# Designing a minibinder for a CHC2-type zinc finger protein

The target was a zinc finger CHC2-type domain-containing protein from Planctomycetota, or possibly one domain of it.

Target sequence: MPGLDFQLVREQVAMRDVLQLLQFEAVFRRGDQWRGPCPVHGSRSPRSRSFSVDVRLGRYHCFSCGSRGNTLELWAAVNDKSVFAAAVELCELLRVEIPWVTRW

Starting binder: NKEIEKLSKEFKKEFKKNQHRLSEKMKILLKGLFEYAQATKDPKLAISILEGSIEVIKAPEDFIEEDIEDFIENRGISVKKIEKLGEKALN

Here is the predicted structure of the unmutated complex.
Amino acid sequence: MPGLDFQLVREQVAMRDVLQLLQFEAVFRRGDQWRGPCPVHGSRSPRSRSFSVDVRLGRYHCFSCGSRGNTLELWAAVNDKSVFAAAVELCELLRVEIPWVTRW
Amino acid sequence: NKEIEKLSKEFKKEFKKNQHRLSEKMKILLKGLFEYAQATKDPKLAISILEGSIEVIKAPEDFIEEDIEDFIENRGISVKKIEKLGEKALN
């Protein structure tokens, strides 16, 4: 069965693209650090800044619920999927070739 | 617990340093969270509370008061209970 090159997926899947797919709107920005309502736990306030994302490094952290990770983990957490399924789905949505790895 | 002692000292240092940057409601909630962390017998919860509280204190402009309320509720704690603890701690 083929595996995935998750590092290559992460290199090809930008955080800005994931945030756009999630329809995330930052309510506060300081350089590459954006904040807004958490898409993982569902912040009650539209003015919430509990979800923090570094759009350059592709890392996120929610102050309130503690969810954190990279682009694939964010998609997986929001959509209640495995990281593998998130990687496949993000590649399909973004029209990125899925980097299959042959394992004999 | 040495980690809780370390974080408690850091909370006090950062709170004293940054309190002028905190709204009155934030001060109440953060002080209440500190008192709760001192009283609880759950060390993982106490560490989580202290770490989150310190994050707010070091960069208060990055948050709104509702973020602290969400933080409290996500840990299964009543915001009203924290408010009462904080009001007592300030008086």

Every structure and binding outcome here was predicted by modelling the two proteins together, rather than measured.

## Binder helix 4 and the loop before it

Step 1 paired I64V with F71M. The binder's I64, in a loop, lay against target R47, S48 and R49, while F71, in helix 4, packed on target F63 and S64 and made a backbone hydrogen bond to S64. The modelled interaction became much weaker, and the starting design remained the baseline. No reliable pose emerged. Shortening the isoleucine and removing the aromatic ring may each have cost packing, but the pair could not be separated.

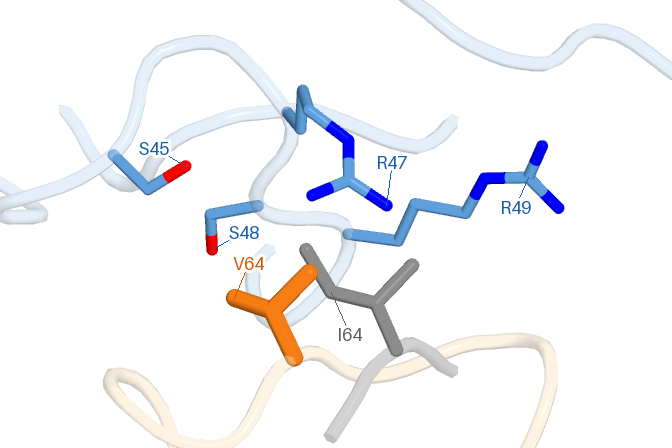
I64V beside target S45, R47, S48 and R49, with the old side chain gray, the new one orange and target residues blue. Only one of the repeated predictions is pictured each time, with dashes for its possible hydrogen bonds; a bond that most other predictions lack is treated as absent in the text.

Step 2 was N74Q, in helix 4, where the asparagine rested on target S64 and hydrogen-bonded to it. The modelled interaction grew stronger, and this became the baseline. Q74 gave up that hydrogen bond but packed against target H41 and C65 as well as S64. Glutamine carries the same amide one carbon farther out, and that reach probably let it cover more of the target's loops.

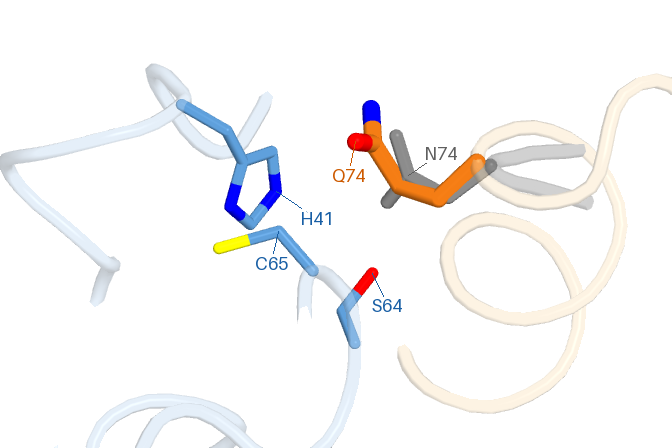
N74Q with target H41, S64 and C65.

Step 3 tried K2P at the start of helix 1, where the lysine had no lasting contact with the target. The modelled interaction was essentially unchanged, so the substitution was dropped. Proline made no steady contact either, and helices often tolerate it in their first turn.

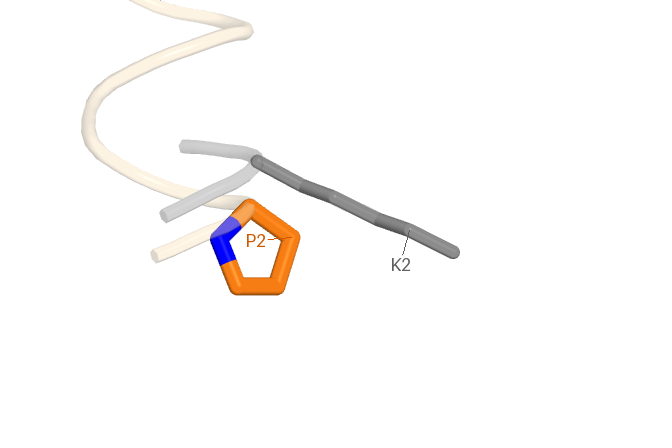
K2P, with no target residue near enough to draw.

Step 4 returned to helix 4 with D70H. In the baseline, this aspartate hydrogen-bonded to target H41 and S64, with a backbone bond to S64 too. Histidine left the modelled interaction far weaker and was rejected. It only grazed target S45 and S64, and binder I64 lost its packing on target S48. A bulky, mostly neutral ring was probably a poor replacement for a compact carboxylate accepting hydrogen bonds.

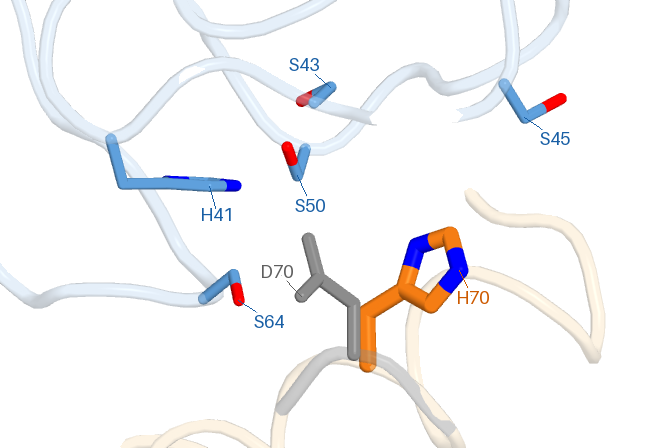
D70H among target H41, S43, S45, S50 and S64.

Step 5 combined D62W and D67L. The binder's loop residue D62 formed a salt bridge with target R30 and packed on R35. D67, in helix 4, sat against target S48, R49 and S50, hydrogen-bonding to S48 and the backbone of R49. The modelled interaction weakened sharply, and neither substitution was kept. The complex had no dependable pose. Replacing two acids with hydrophobic groups plausibly clashed with this polar, arginine-rich surface, though this step could not apportion the loss.

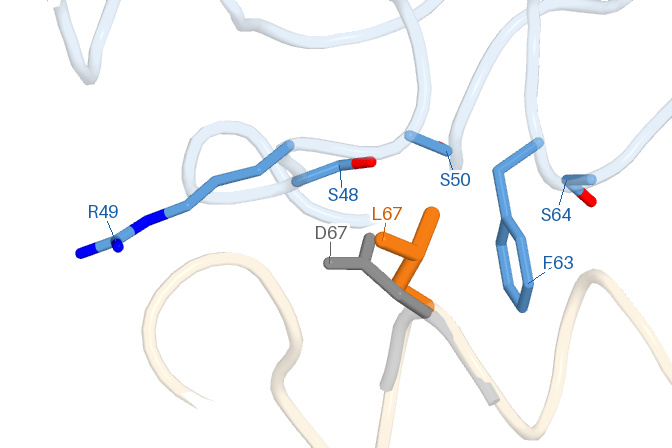
D67L, overlaid on the baseline's pose, with target S48, R49, S50, F63 and S64.

## Around the target's F63 and across the binder's surface

Step 6 was F63M, in the binder's loop. Both chains had a phenylalanine at position 63, and the binder's packed against the target's and against target R35. The modelled interaction got weaker, so phenylalanine stayed. M63 still touched target F63, as binder E55 now did, but it no longer packed on R35. A broad, flat ring likely suited an aromatic neighbour and an arginine together better than a thin, flexible chain.

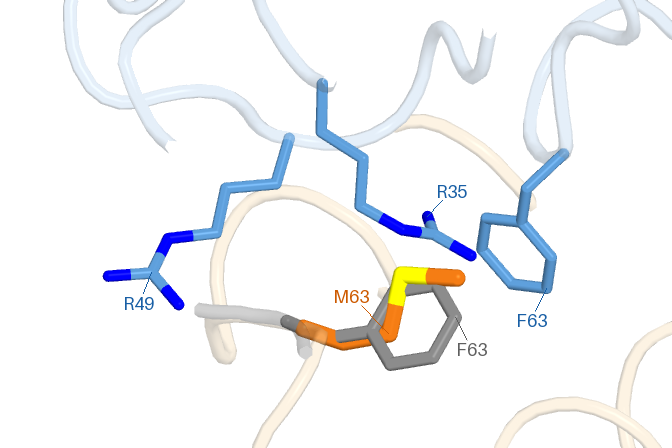
Binder F63M with target R35, R49 and F63.

Step 7 brought V56I and E73Q together. V56, in helix 3, leaned on target F63, and E73, in helix 4, formed a salt bridge with target R44. The result was a much weaker modelled interaction, and the baseline stood. I56 still met target F63, while Q73 held R44 by a hydrogen bond instead. Binder I64 also came off target S48, and D67 stopped packing on S50. The lost charge, the added bulk or both could have shifted the binder.

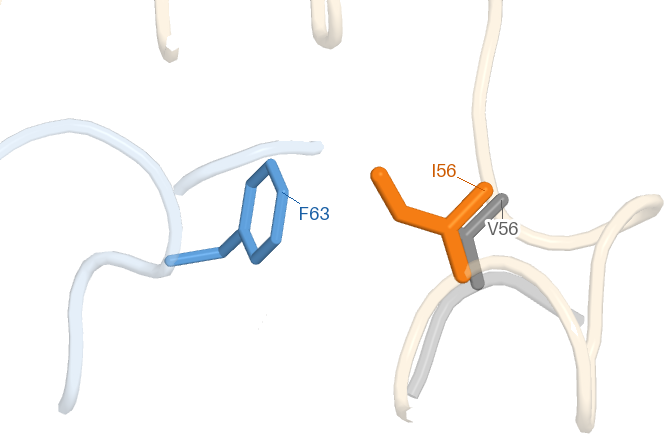
V56I next to target F63.

In step 8 the substitutions were Q38N, in binder helix 2, and S48Q, in binder helix 3. Neither original residue touched the target consistently. The modelled interaction strengthened, and both joined N74Q in the baseline. The new residues made no steady contact either, so the contacts did not explain the gain. An effect on the binder's own fold was possible, but neither substitution could be credited alone.

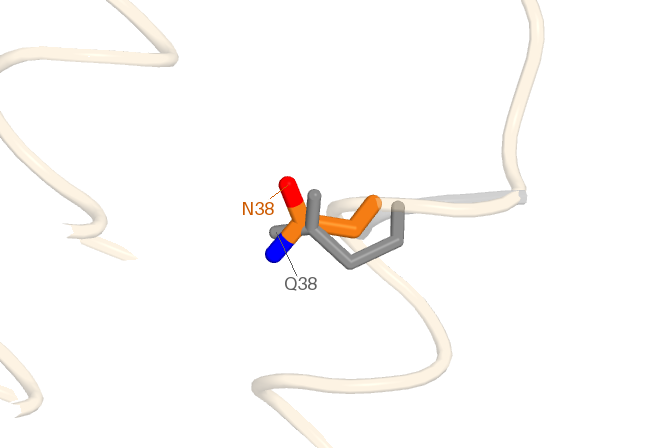
Q38N, with no target residue within drawing range.

Step 9 tested D67W. The aspartate packed on target S48, R49, S50 and F63, with hydrogen bonds to S48 and the R49 backbone. With tryptophan, the modelled interaction was far weaker, and the variant was discarded. As in step 5, no trustworthy pose was found, but here position 67 alone was responsible. The large ring probably could neither fit against this loop nor accept its hydrogen bonds.

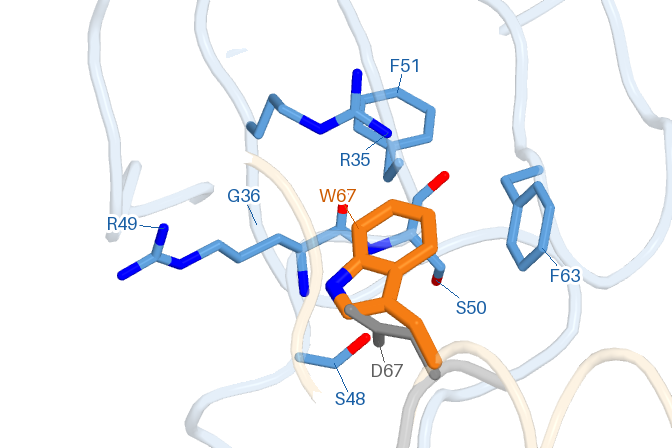
D67W, placed on the baseline's pose, with target R35, G36, S48, R49, S50, F51 and F63.

Step 10 reversed a charge with K41E, at a binder loop position without steady target contact. The modelled interaction stayed about level, and K41 was retained. Glutamate found no partner either, suggesting that negative charge here did little for binding to the target's arginines.

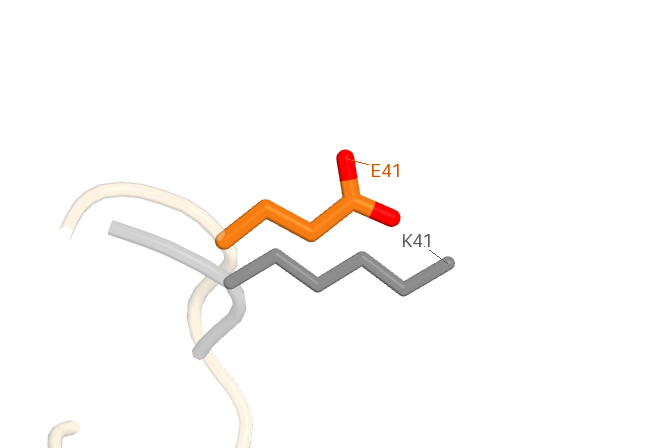
K41E, with no target residue close enough to show.

Step 11 made the same reversal in helix 5, K81E, at another lysine that did not engage the target. Again the modelled interaction hardly moved, and the baseline held. E81 stayed clear of the target. Binder D62 picked up packing on target F28, and D67 a hydrogen bond to the S50 backbone, without evident benefit.

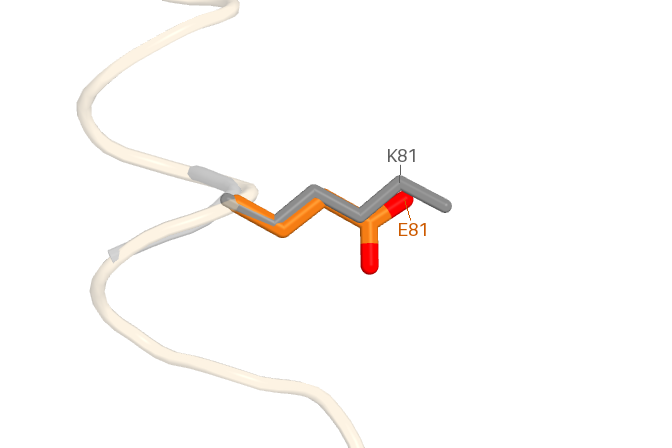
K81E, with no target residue nearby to draw.

## Toward the target's strands

Step 12 coupled E55M with E66Q. E55, in helix 3, only brushed target H61 and F63, and E66, in helix 4, made similarly faint contact with target S45 and R47. A weaker modelled interaction followed, so the pair was set aside. M55 remained marginal, while Q66 packed on S45. Binder D67 gained a backbone hydrogen bond to target S64, but D70 lost its bonds to H41 and S64. That rearrangement may explain the decline, whichever substitution caused it.

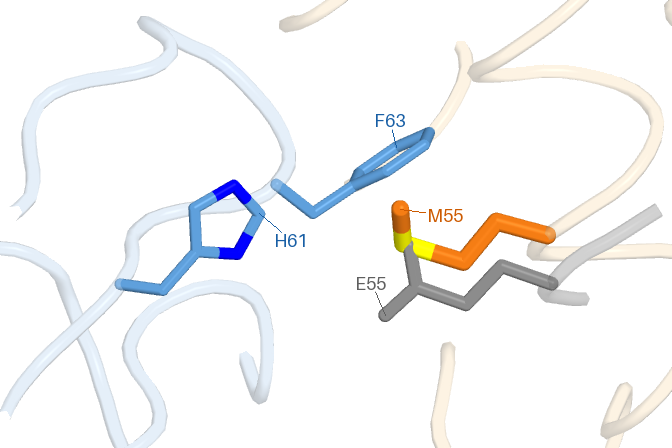
E55M near target H61 and F63.

Step 13 was K6R, at a helix 1 lysine with no regular target contact. The modelled interaction was much as before, and the substitution was not adopted. Arginine kept the charge and made no steady contact itself. New packing between binder I64 and target R49, and a hydrogen bond from D67 to the S50 backbone, brought no clear advantage.

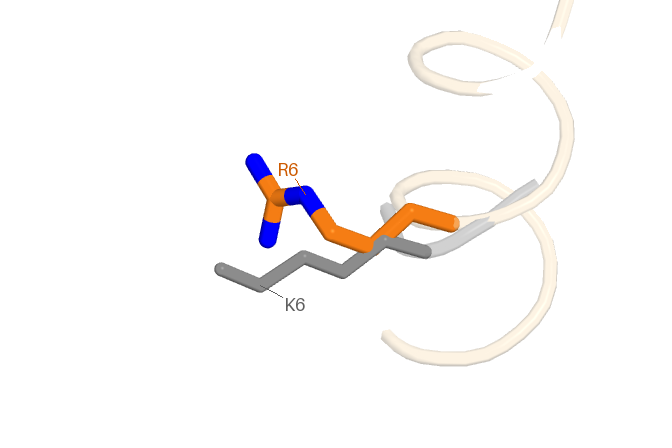
K6R, with no target residue close enough to include.

Step 14 took up D62M, replacing the loop aspartate that paired with target R30 and packed on R35. The modelled interaction held roughly steady, and D62 stayed in the baseline. Methionine lost the salt bridge but packed on target F28 and R35, with a backbone hydrogen bond to R35. The new contacts apparently offset the lost charge pair. Position 62 therefore did not require an acid, which cast more suspicion on D67L in step 5 without clearing the bulkier D62W.

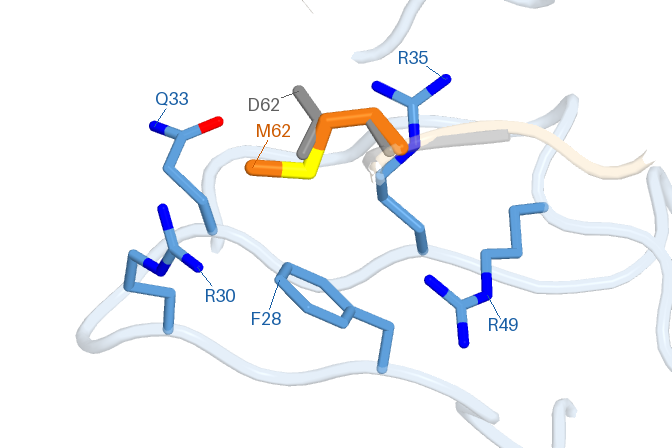
D62M with target F28, R30, Q33, R35 and R49.

## The target's loops and the binder's periphery

Step 15 tried D67N, exchanging acid for amide at the residue that hydrogen-bonded to target S48 and the R49 backbone and packed on S48, R49, S50 and F63. The modelled interaction fell off steeply, and aspartate remained. N67 kept the S48 hydrogen bond and the packing on R49 and F63, but lost the rest. Binder F71 also stopped packing on target S64, and Q74 on C65. Asparagine is nearly the same size as aspartate, so fit alone seemed insufficient. The carboxylate, charged and able to accept hydrogen bonds at both oxygens, was what every replacement at 67 had lacked.

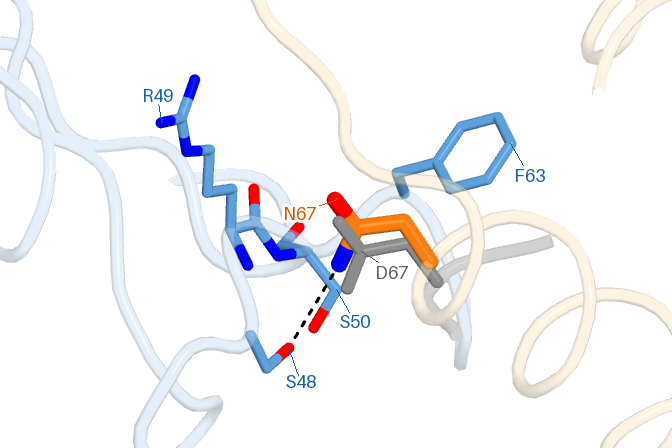
D67N with target S48, R49, S50 and F63.

Step 16 joined D70N and E73S in helix 4. D70 hydrogen-bonded to target H41 and S64 and packed on S64, while E73 paired with target R44. The modelled interaction became much weaker, and both acids were retained. N70 kept only its backbone bond to S64, and S73 had no steady contact. New hydrogen bonds from binder E66 to target S45 and from D67 to the S50 backbone did not compensate. Losing either carboxylate could have mattered, although only position 70 had been tested alone.

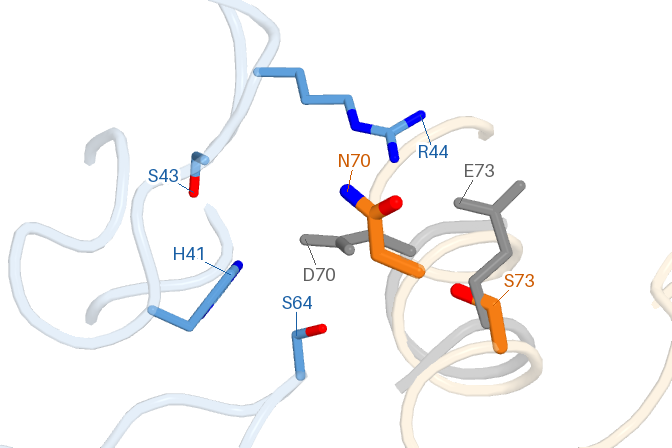
D70N and E73S with target H41, S43, R44 and S64.

Step 17 was Q74S, shortening the side chain that lay across target H41, S64 and C65. This weakened the modelled interaction, and Q74 stayed. Serine scarcely reached S64 and C65. Binder D70 and F71 lost their hydrogen bonds to S64, although D67 gained one through its backbone. Glutamine had now outperformed both shorter residues, supporting the idea that reach mattered here.

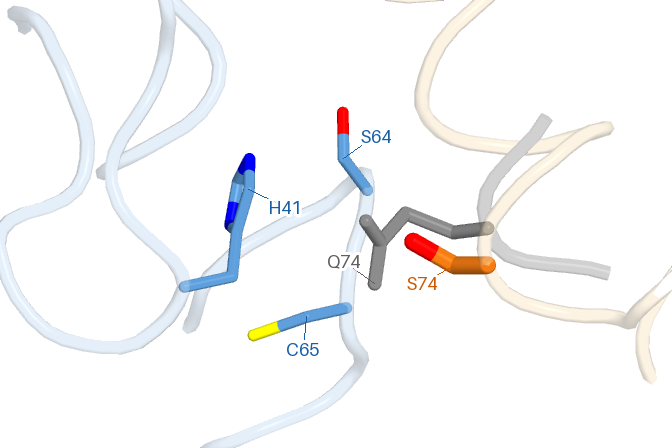
Q74S with target H41, S64 and C65.

Step 18 introduced I64Y in the binder's loop, where isoleucine packed on target R47 and S48. The modelled interaction came out far weaker, and the substitution was rejected. Tyrosine lay on R47 and R49 instead, and binder D67 lost its packing on target R49 and F63. The larger ring may have disturbed the seating of that nearby aspartate.

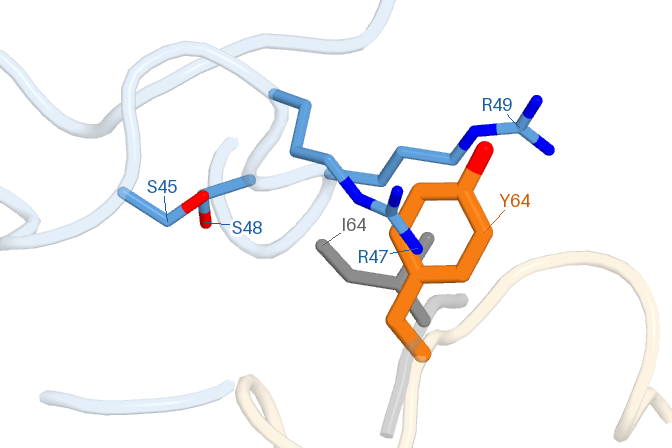
I64Y with target S45, R47, S48 and R49.

Step 19 combined K2P and K41E, replacing two binder lysines that lacked steady target contact. The modelled interaction showed no real change, and the baseline was kept. Neither new residue engaged the target, matching their behaviour when tried separately.

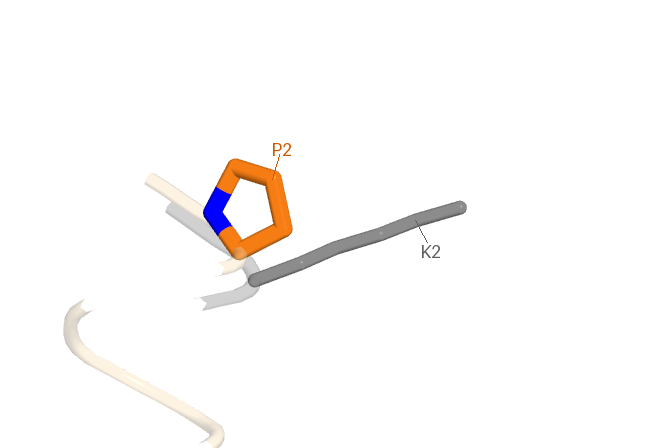
K2P, with no target residue near enough to appear.

## The whole complex

The best design was the baseline from step 8, carrying Q38N, S48Q and N74Q. Its modelled interaction was much stronger than the starting design's, and its interface was predicted with confidence.

Final binder: NKEIEKLSKEFKKEFKKNQHRLSEKMKILLKGLFEYANATKDPKLAIQILEGSIEVIKAPEDFIEEDIEDFIEQRGISVKKIEKLGEKALN

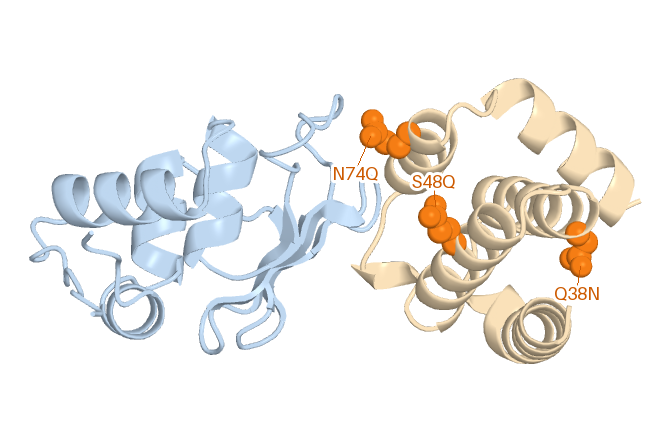
The final complex, with the target pale blue, the binder pale orange and side chains that differ from the start shown as orange spheres.

## What this target wants from a binder

The predictions favored precisely placed aspartates on binder helix 4: D67 against the target's S48–S50 loop, and D70 against target H41 and S64. At position 74 they preferred a glutamine long enough to span target H41, S64 and C65. E73 against target R44 also looked worth keeping, though it was only changed in pairs.

For packing, they favored the binder's aromatic F63 between target R35 and F63, and isoleucine over tyrosine at 64, against target R47 and S48. Binder V56 and F71 also met target F63, but their contributions were never isolated. Position 62 accepted either an acid facing target R30 or a methionine against F28 and R35. Binder N38 and Q48 helped as a pair for reasons the contacts left open, while the substitutions at 2, 6, 41 and 81 made little difference.

Above all, the predictions argued against removing the carboxylate at 67 or 70 or putting a large ring at 64, and less strongly against shortening 74 or giving up the binder's ring at 63.